# Designing a three-helix minibinder against a GIY-YIG nuclease family protein

Target, a GIY-YIG nuclease family protein from unclassified Mesorhizobium (possibly one domain of it): MTGFIYAIESGGRIKLGYSKKPNVRLNKIASDTPFPCVLLGYWPGTVADELDVHAKFHECRTRGEWFMVTEPLLAFIAANVIPVPASTKLSESSNIFKRWRAVSGFKQKAAAKACGVDRLTWWRWENDASKVAVELLSTVEAVTGIPRRVLRPDIFTPSSMQDQTP

Starting binder, a 77-residue minibinder: SMINIYIRRGFRMIRRLLRRASPKTARKVRRERRKLRRIRRRARRARTPEERSEVLRQAIIGLYNLLVIKRAIDAEQ

This is the structural model for those sequences.
């Protein structure tokens, strides 16, 4: 069965998975996680190949298909990916504000005005340079429809494990 | 710390790659060196767990980009 093995970085961990459509899969993963996601890349493979990769890096496995980042794992991914990836963060797929603007059609200035902030503040949200201030959560939630637990997972996530750095 | 480990590995990789790189790929390596210097400055300033997690993420991506450049350099051999 023709498909792709993909590698995604999120929250200081790497997901190794299989998909016939890795870009579509990235969008689903990004919508299901409160953290930004970066597609490291993908390469051709089968479900059997995915199992082999999971077995190869079993010592790094943390939960499900997520793995601790190690240099051997990064080197393996870098050696296999196609195309040779640009170093860009996939802001479109990992940043919720860029995704919202793409769907809604708002330009940055208009989105900022709707939230009562200047364009530079909105740009900082889109580029992971700042977080939405607690005082603005109700406004941003009302304007964008993005739930506050997604806007500020550091505040509204029930687990204290976010306070511990691996 | 893991941040410092990745930063040190990144600079070590940069030195090795610059000895082997063509002029074209050397420019790519120097660009990654500038990024890594910024990450190191952020690491020195990072205080909260959130700040440290973001710096760690940046260091990881930086090392990954260097490994991709290394693959391109190895292919030129």
């Amino acid at each position: 069965m023709t498909g792709f093995i993909y590698a995604i970085e999120s929250g200081g961990r790497i997901k190794l998975g299989y998909s016939k459509k890795p870009n579509v899969r990235l969008n689903k993963i990004a919508s299901d996680t409160p953290f930004p996601c970066v597609l490291l890349g993908y390469w051709p493979g089968t479900v059997a190949d995915e199992l082999d990769v999971h077995a190869k890096f079993h010592e790094c496995r943390t939960r499900g298909e997520w793995f601790m980042v190690t240099e051997p794992l990064l080197a393996f991914i870098a050696a296999n990916v196609i195309p040779v990836p640009a170093s860009t963060k996939l802001s479109e797929s990992s940043n919720i504000f860029k995704r919202w603007r793409a769907v809604s059609g708002f330009k940055q200035k208009a989105a900022a005005k709707a939230c009562g902030v200047d364009r530079l503040t909105w740009w900082r949200w889109e580029n992971d340079a700042s977080k939405v201030a607690v005082e603005l959560l109700s406004t941003v939630e009302a304007v964008t429809g993005i739930p506050r637990r997604v806007l500020r997972p550091d505040i509204f996530t029930p687990s204290s494990m976010q306070d511990q750095t691996p | 710390s893991m941040i410092n480990i990745y930063i040190r590995r990144g600079f070590r990789m940069i030195r090795r790659l610059l000895r082997r790189a063509s002029p074209k790929t050397a420019r790519k390596v120097r660009r990654e060196r500038r990024k890594l210097r910024r990450i190191r400055r952020r690491a020195r300033r990072a205080r909260t767990p959130e700040e440290r997690s973001e710096v760690l993420r940046q260091a990881i991506i930086g090392l990954y980009n260097l490994l991709v450049i290394k693959r391109a350099i190895d292919a030129e051999q």

Every structure and every binding effect described here was computed, not measured, so whether any of these designs truly binds is unknown.

The site on the target combined several kinds of surface. Helical residues E71, L74, A75, I77 and A78 lay near strand residues E9, V38 and L40, with loop residues G11, G12, V69, T70 and V81 between them. Much of this surface was nonpolar, E9 and E71 carried negative charge, and the glycines offered no side chains of their own. The starting binder could not be placed on the target with confidence, so its contacts were unknown. Each mutant below was compared with the baseline, the best design up to that point.

## R42K

R42K was evaluated for its effect on binding to the target, and the predicted call was neutral. Position 42 sat in the binder's second helix. Neither the baseline nor the mutant had a trustworthy pose, so no contact could explain the result. The replacement did keep the positive charge, which made it a mild change. R42 stayed in the baseline.

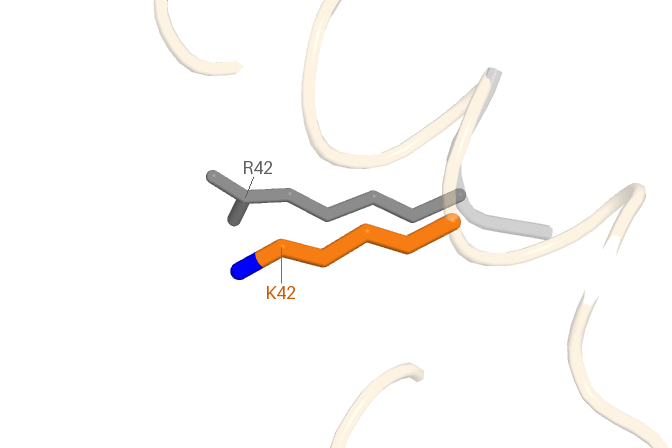
Close-up of R42K, with the old side chain in gray and the new one in orange; no target residue lies close enough to be drawn. Dashes in these pictures mark polar contacts in a single prediction; the text counts only contacts that most of the models share.

## Y64F

Probably, Y64F left the binder binding the target more tightly, according to the prediction. Position 64 was in the binder's third helix. In the mutant, F64 nestled against target L40, I77, A78 and V81, a nonpolar group that plausibly suited its greasy aromatic ring. Because the earlier pose was unreliable, what Y64 had touched could not be compared. F64 entered the baseline.

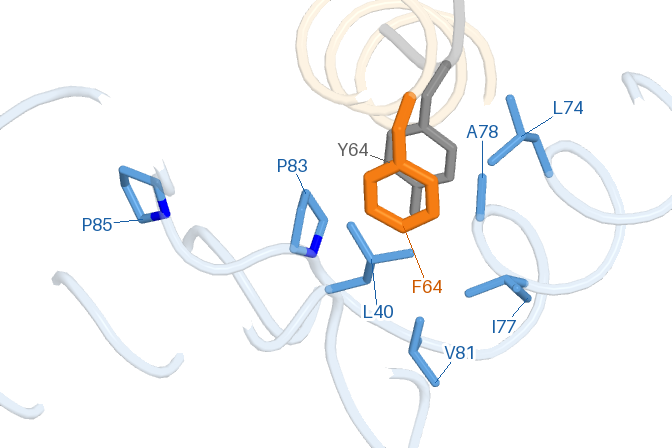
Close-up of Y64F beside target residues L40, L74, I77, A78 and V81.

## E54I

Note re E54I: the model expected it to leave affinity for the target as it was. Residue 54, also in the third helix, had no lasting contact with the target as glutamate or as isoleucine. The binder's pose shifted, and binder R57 formed a salt bridge with target E9, yet that gain brought no predicted benefit overall. E54 was kept.

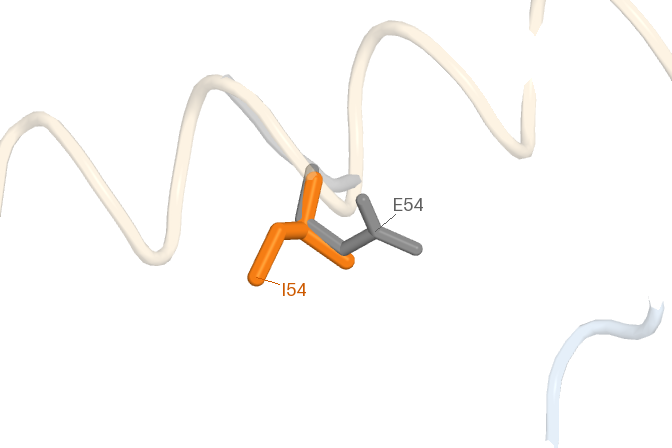
Close-up of E54I, with the old binder laid onto the new pose; no target residue is close enough to be drawn.

## R57S

After R57S, the predicted affinity for the target was much higher. In the baseline, R57 in the third helix lay against target E9. The much smaller S57 made a hydrogen bond to E9 instead, the pose shifted, and binder L56 came to rest against target G12. Arginine had the charge to attract E9, so charge alone did not decide the matter; a compact polar residue may simply have allowed a closer fit. S57 joined F64 in the baseline.

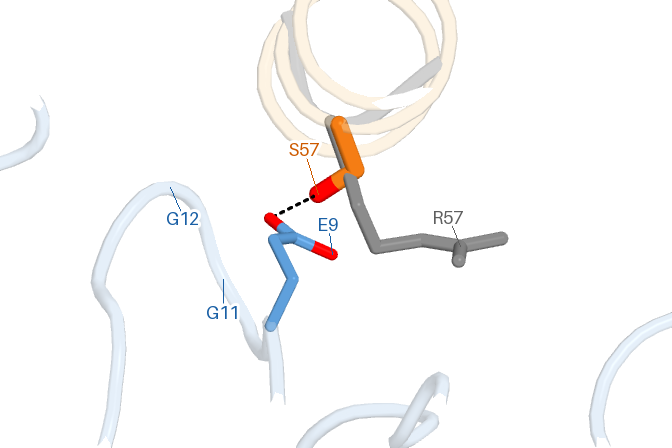
Close-up of R57S, with the old binder laid onto the new pose, showing target residues E9, G11 and G12.

## L63T

L63T was evaluated for its effect on binding to the target, and the predicted call was neutral. L63, in the third helix, leaned on target L74. The smaller, more polar T63 still reached L74, although the pose shifted. That retained contact may be why the change cost nothing noticeable. L63 remained in the baseline.

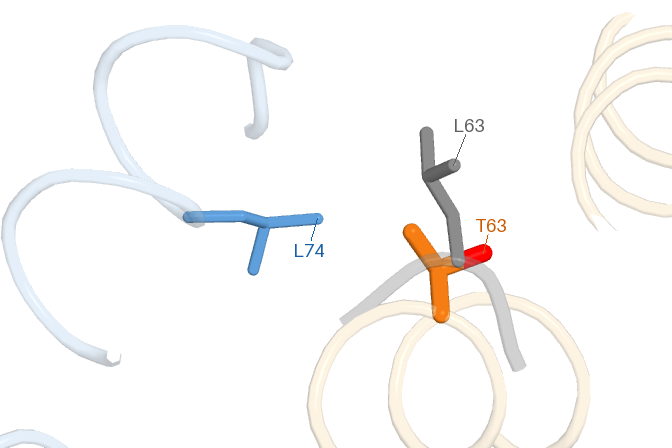
Close-up of L63T beside target residue L74.

## L67A

Probably, L67A left the binder binding the target less tightly, as modelled. One turn along the helix from position 63, L67 pressed against target L74. A67 made only glancing contact with L74, A75 and A78. The pose also shifted, and binder I60 lost its own contact with L74. Alanine's short side chain probably left too little nonpolar surface here. L67 was retained.

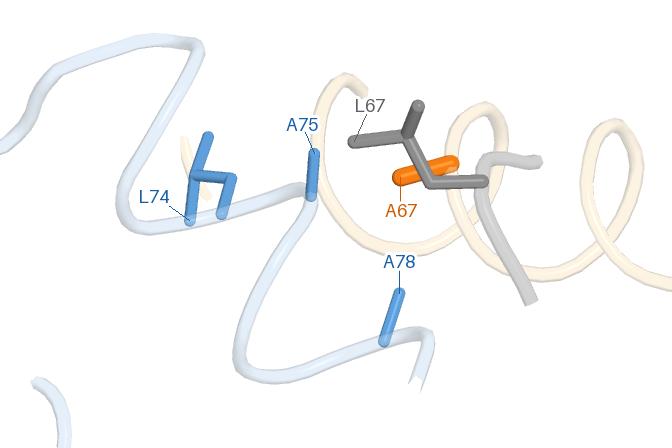
Close-up of L67A beside target residues L74, A75 and A78.

## F64Y

Note re F64Y: the prediction left affinity for the target as it was. This mutant put back the starting residue, now alongside S57. F64 had been touching target L40, L74, I77, A78 and V81. Y64 kept all of these except V81 and added a side-chain hydrogen bond to the backbone of L40. Both residues have an aromatic ring, which may matter more than the hydroxyl. The earlier gain from Y64F was therefore not mirrored by a loss here, perhaps because the rest of the binder had changed. F64 stayed.

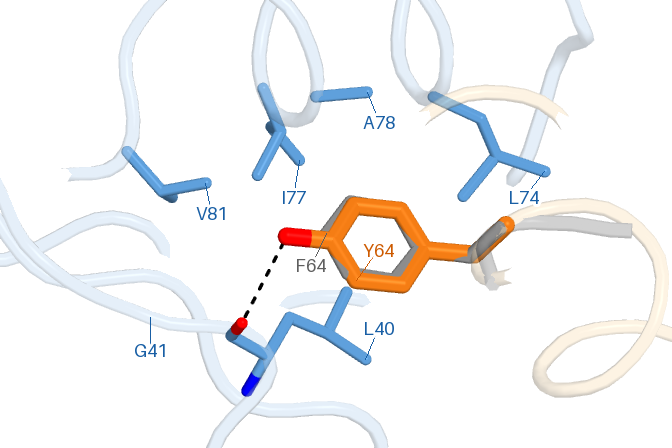
Close-up of F64Y beside target residues L40, L74, I77, A78 and V81.

## L63D

After L63D, the predicted affinity for the target was about the same. The baseline's L63 rested against target L74, whereas the charged D63 had no steady partner. Elsewhere, binder I61 moved into contact with target E9. Together with L63T, this suggested that position 63 tolerated changes in size, polarity and even charge. L63 was kept all the same.

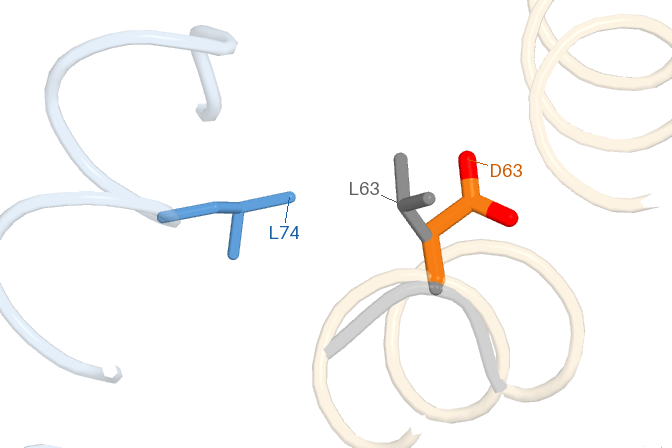
Close-up of L63D beside target residue L74.

## F64I

F64I was evaluated for its effect on binding to the target, and the predicted call was strongly unfavorable. I64 still touched target L40, L74 and A78 but lost I77 and V81. The damage spread as the pose shifted: binder Y6 lost its hydrogen bond to the backbone of target V69, R9 lost its salt bridge with E71, and I60 moved from G12 to E9. Isoleucine is nonpolar but has no aromatic ring, and that may be what was missing. F64 stayed in place.

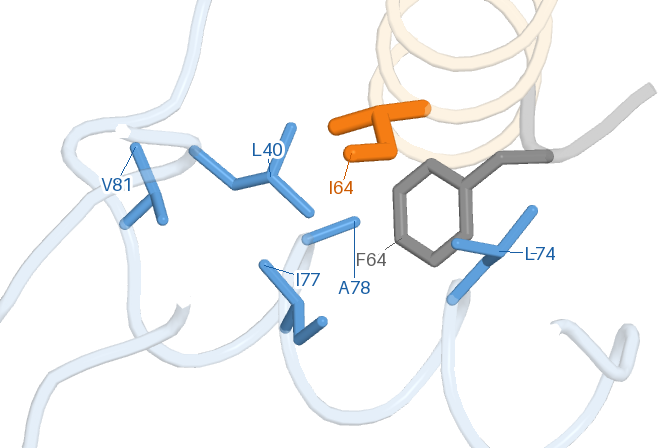
Close-up of F64I beside target residues L40, L74, I77, A78 and V81.

## N65H

Probably, N65H left the binder binding the target just as tightly, by the model's estimate. Although next to F64 in sequence, residue 65 had no steady contact with the target either before or after the replacement. A swap between two polar residues that both lacked a partner would be expected to matter little. N65 was kept.

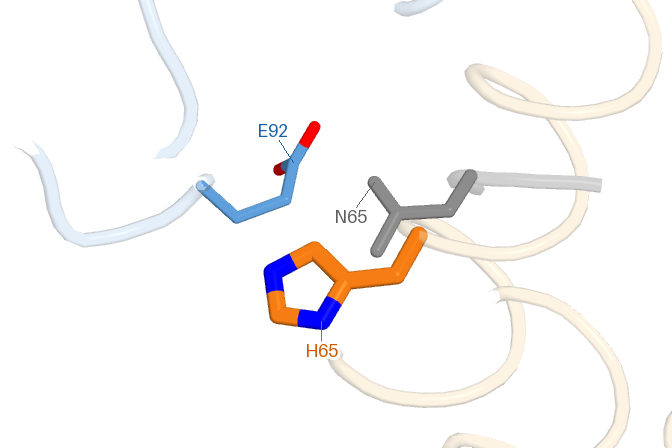
Close-up of N65H, with target residue E92 drawn nearby.

## F64L

Note re F64L: it was predicted to weaken affinity for the target greatly. L64 kept contact with target L40, I77 and A78 but not with L74 or V81. The pose shifted, binder I60 again traded G12 for E9, and binder R71 lost its hydrogen bond to the backbone of V81. Like isoleucine, leucine is greasy but not aromatic, so the inference that this spot favored a ring grew stronger. F64 remained.

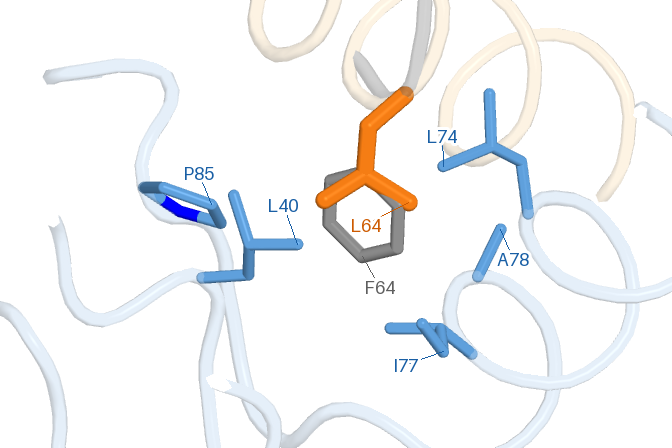
Close-up of F64L, with the old binder laid onto the new pose, showing target residues L40, L74, I77 and A78.

## I60K

After I60K, the predicted affinity for the target was much lower. I60, in the third helix, had been lying against target G12, V69 and L74. With K60, the model no longer gave a pose that could be trusted, so the new contacts were unknown. A likely reason is that a charged side chain was a poor substitute for a nonpolar one beside V69 and L74. I60 was retained.

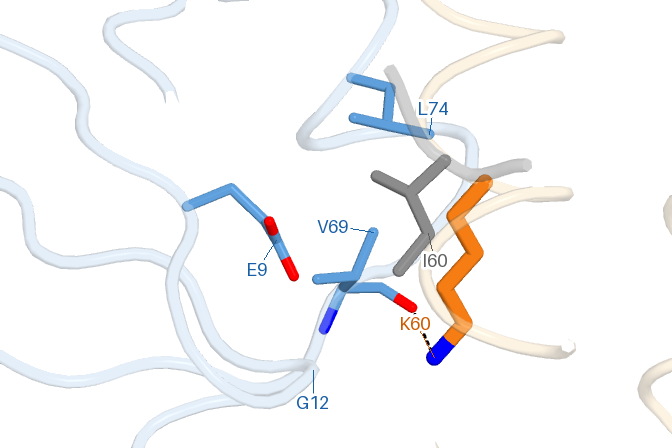
Close-up of I60K beside target residues E9, G12, V69 and L74.

## S57Y

S57Y was evaluated for its effect on binding to the target, and the predicted call was strongly unfavorable. S57 had been hydrogen-bonded to target E9. Y57 left the complex without a dependable pose, so its contacts could not be read. Tyrosine can also form hydrogen bonds, but it is far bulkier than serine. Since the large R57 had also ranked well below S57, limited room was a reasonable inference. S57 stayed.

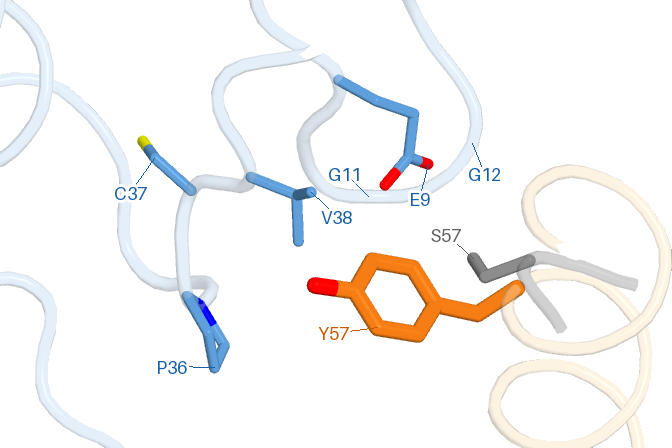
Close-up of S57Y beside target residues E9, G11, G12 and V38.

## Y6W

Probably, Y6W left the binder binding the target more tightly, as computed. Y6, in the binder's first helix, touched target V69 and hydrogen-bonded to its backbone. W6 gave up that hydrogen bond but spread over V69, T70, E71 and L74. The pose shifted, and binder R12 gained a salt bridge with E71. Tryptophan's larger aromatic surface may have outweighed the lost hydrogen bond, though R12's share could not be separated. W6 joined S57 and F64 in the baseline.

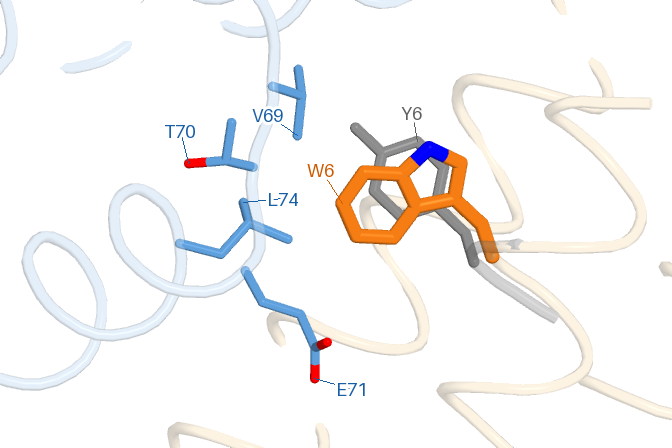
Close-up of Y6W, with the old binder laid onto the new pose, showing target residues V69, T70, E71 and L74.

## R42K, on the W6 baseline

Note re R42K: it was again predicted to leave affinity for the target as it was. Neither R42 nor K42 held a steady contact with the target, and the positive charge was preserved. The salt bridge between binder R12 and target E71 disappeared in this mutant, yet the ranking hardly moved, so that bridge may not have been essential. R42 was kept.

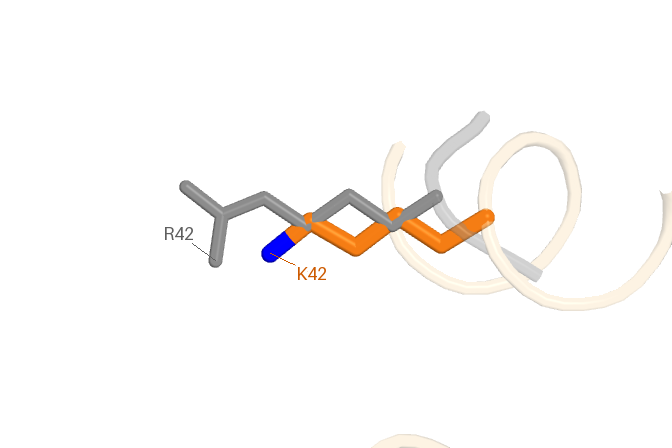
Close-up of R42K in the W6 binder; no target residue is close enough to be drawn.

## The final design

The best design overall was the Y6W mutant, which carried Y6W, R57S and Y64F. It was predicted to bind far better than the starting binder, and its interface was modelled with confidence.

Final binder: SMINIWIRRGFRMIRRLLRRASPKTARKVRRERRKLRRIRRRARRARTPEERSEVLSQAIIGLFNLLVIKRAIDAEQ

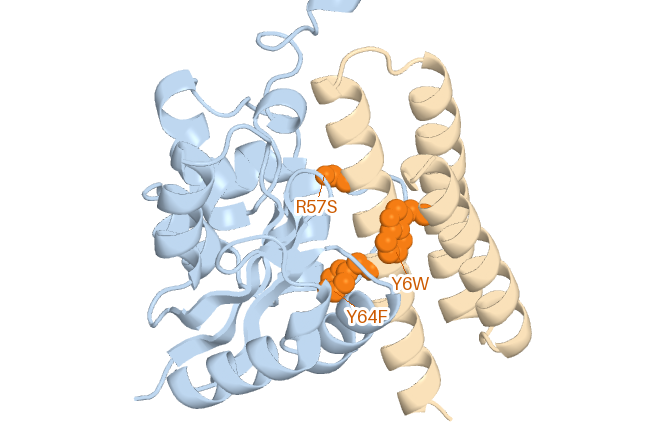
The whole final complex, with the target in pale blue, the binder in pale orange, and the side chains that differ from the start as orange spheres.

## What this target wants from a binder

The predictions favored a third helix that presented a nonpolar face to the target. Position 64 was best filled by an aromatic residue among L40, L74, I77, A78 and V81. Phenylalanine and tyrosine ranked alike in the later comparison, while isoleucine and leucine fell far behind. Position 60 called for a nonpolar side chain near G12, V69 and L74, and lysine there should be avoided. Position 67 favored leucine's bulk over alanine.

Position 57, near E9 and G11, favored a small polar residue. Serine ranked far above both arginine and tyrosine, so the negative charge on E9 was not, by itself, a reason to place a large positive residue opposite it.

On the first helix, a broad aromatic residue at position 6 suited the surface around V69, T70, E71 and L74. R9 and R12 both formed salt bridges with E71 in the final model, but neither was replaced directly, so their value remained uncertain. The same was true of R71, which hydrogen-bonded to the backbone of A78, A79 and V81.

Positions 42, 54 and 65 had no steady contact with the target, and the replacements tried there changed little. Position 63 was also forgiving, despite L63 touching L74. A contact in a model, then, marks a place worth testing, not proof that the residue matters.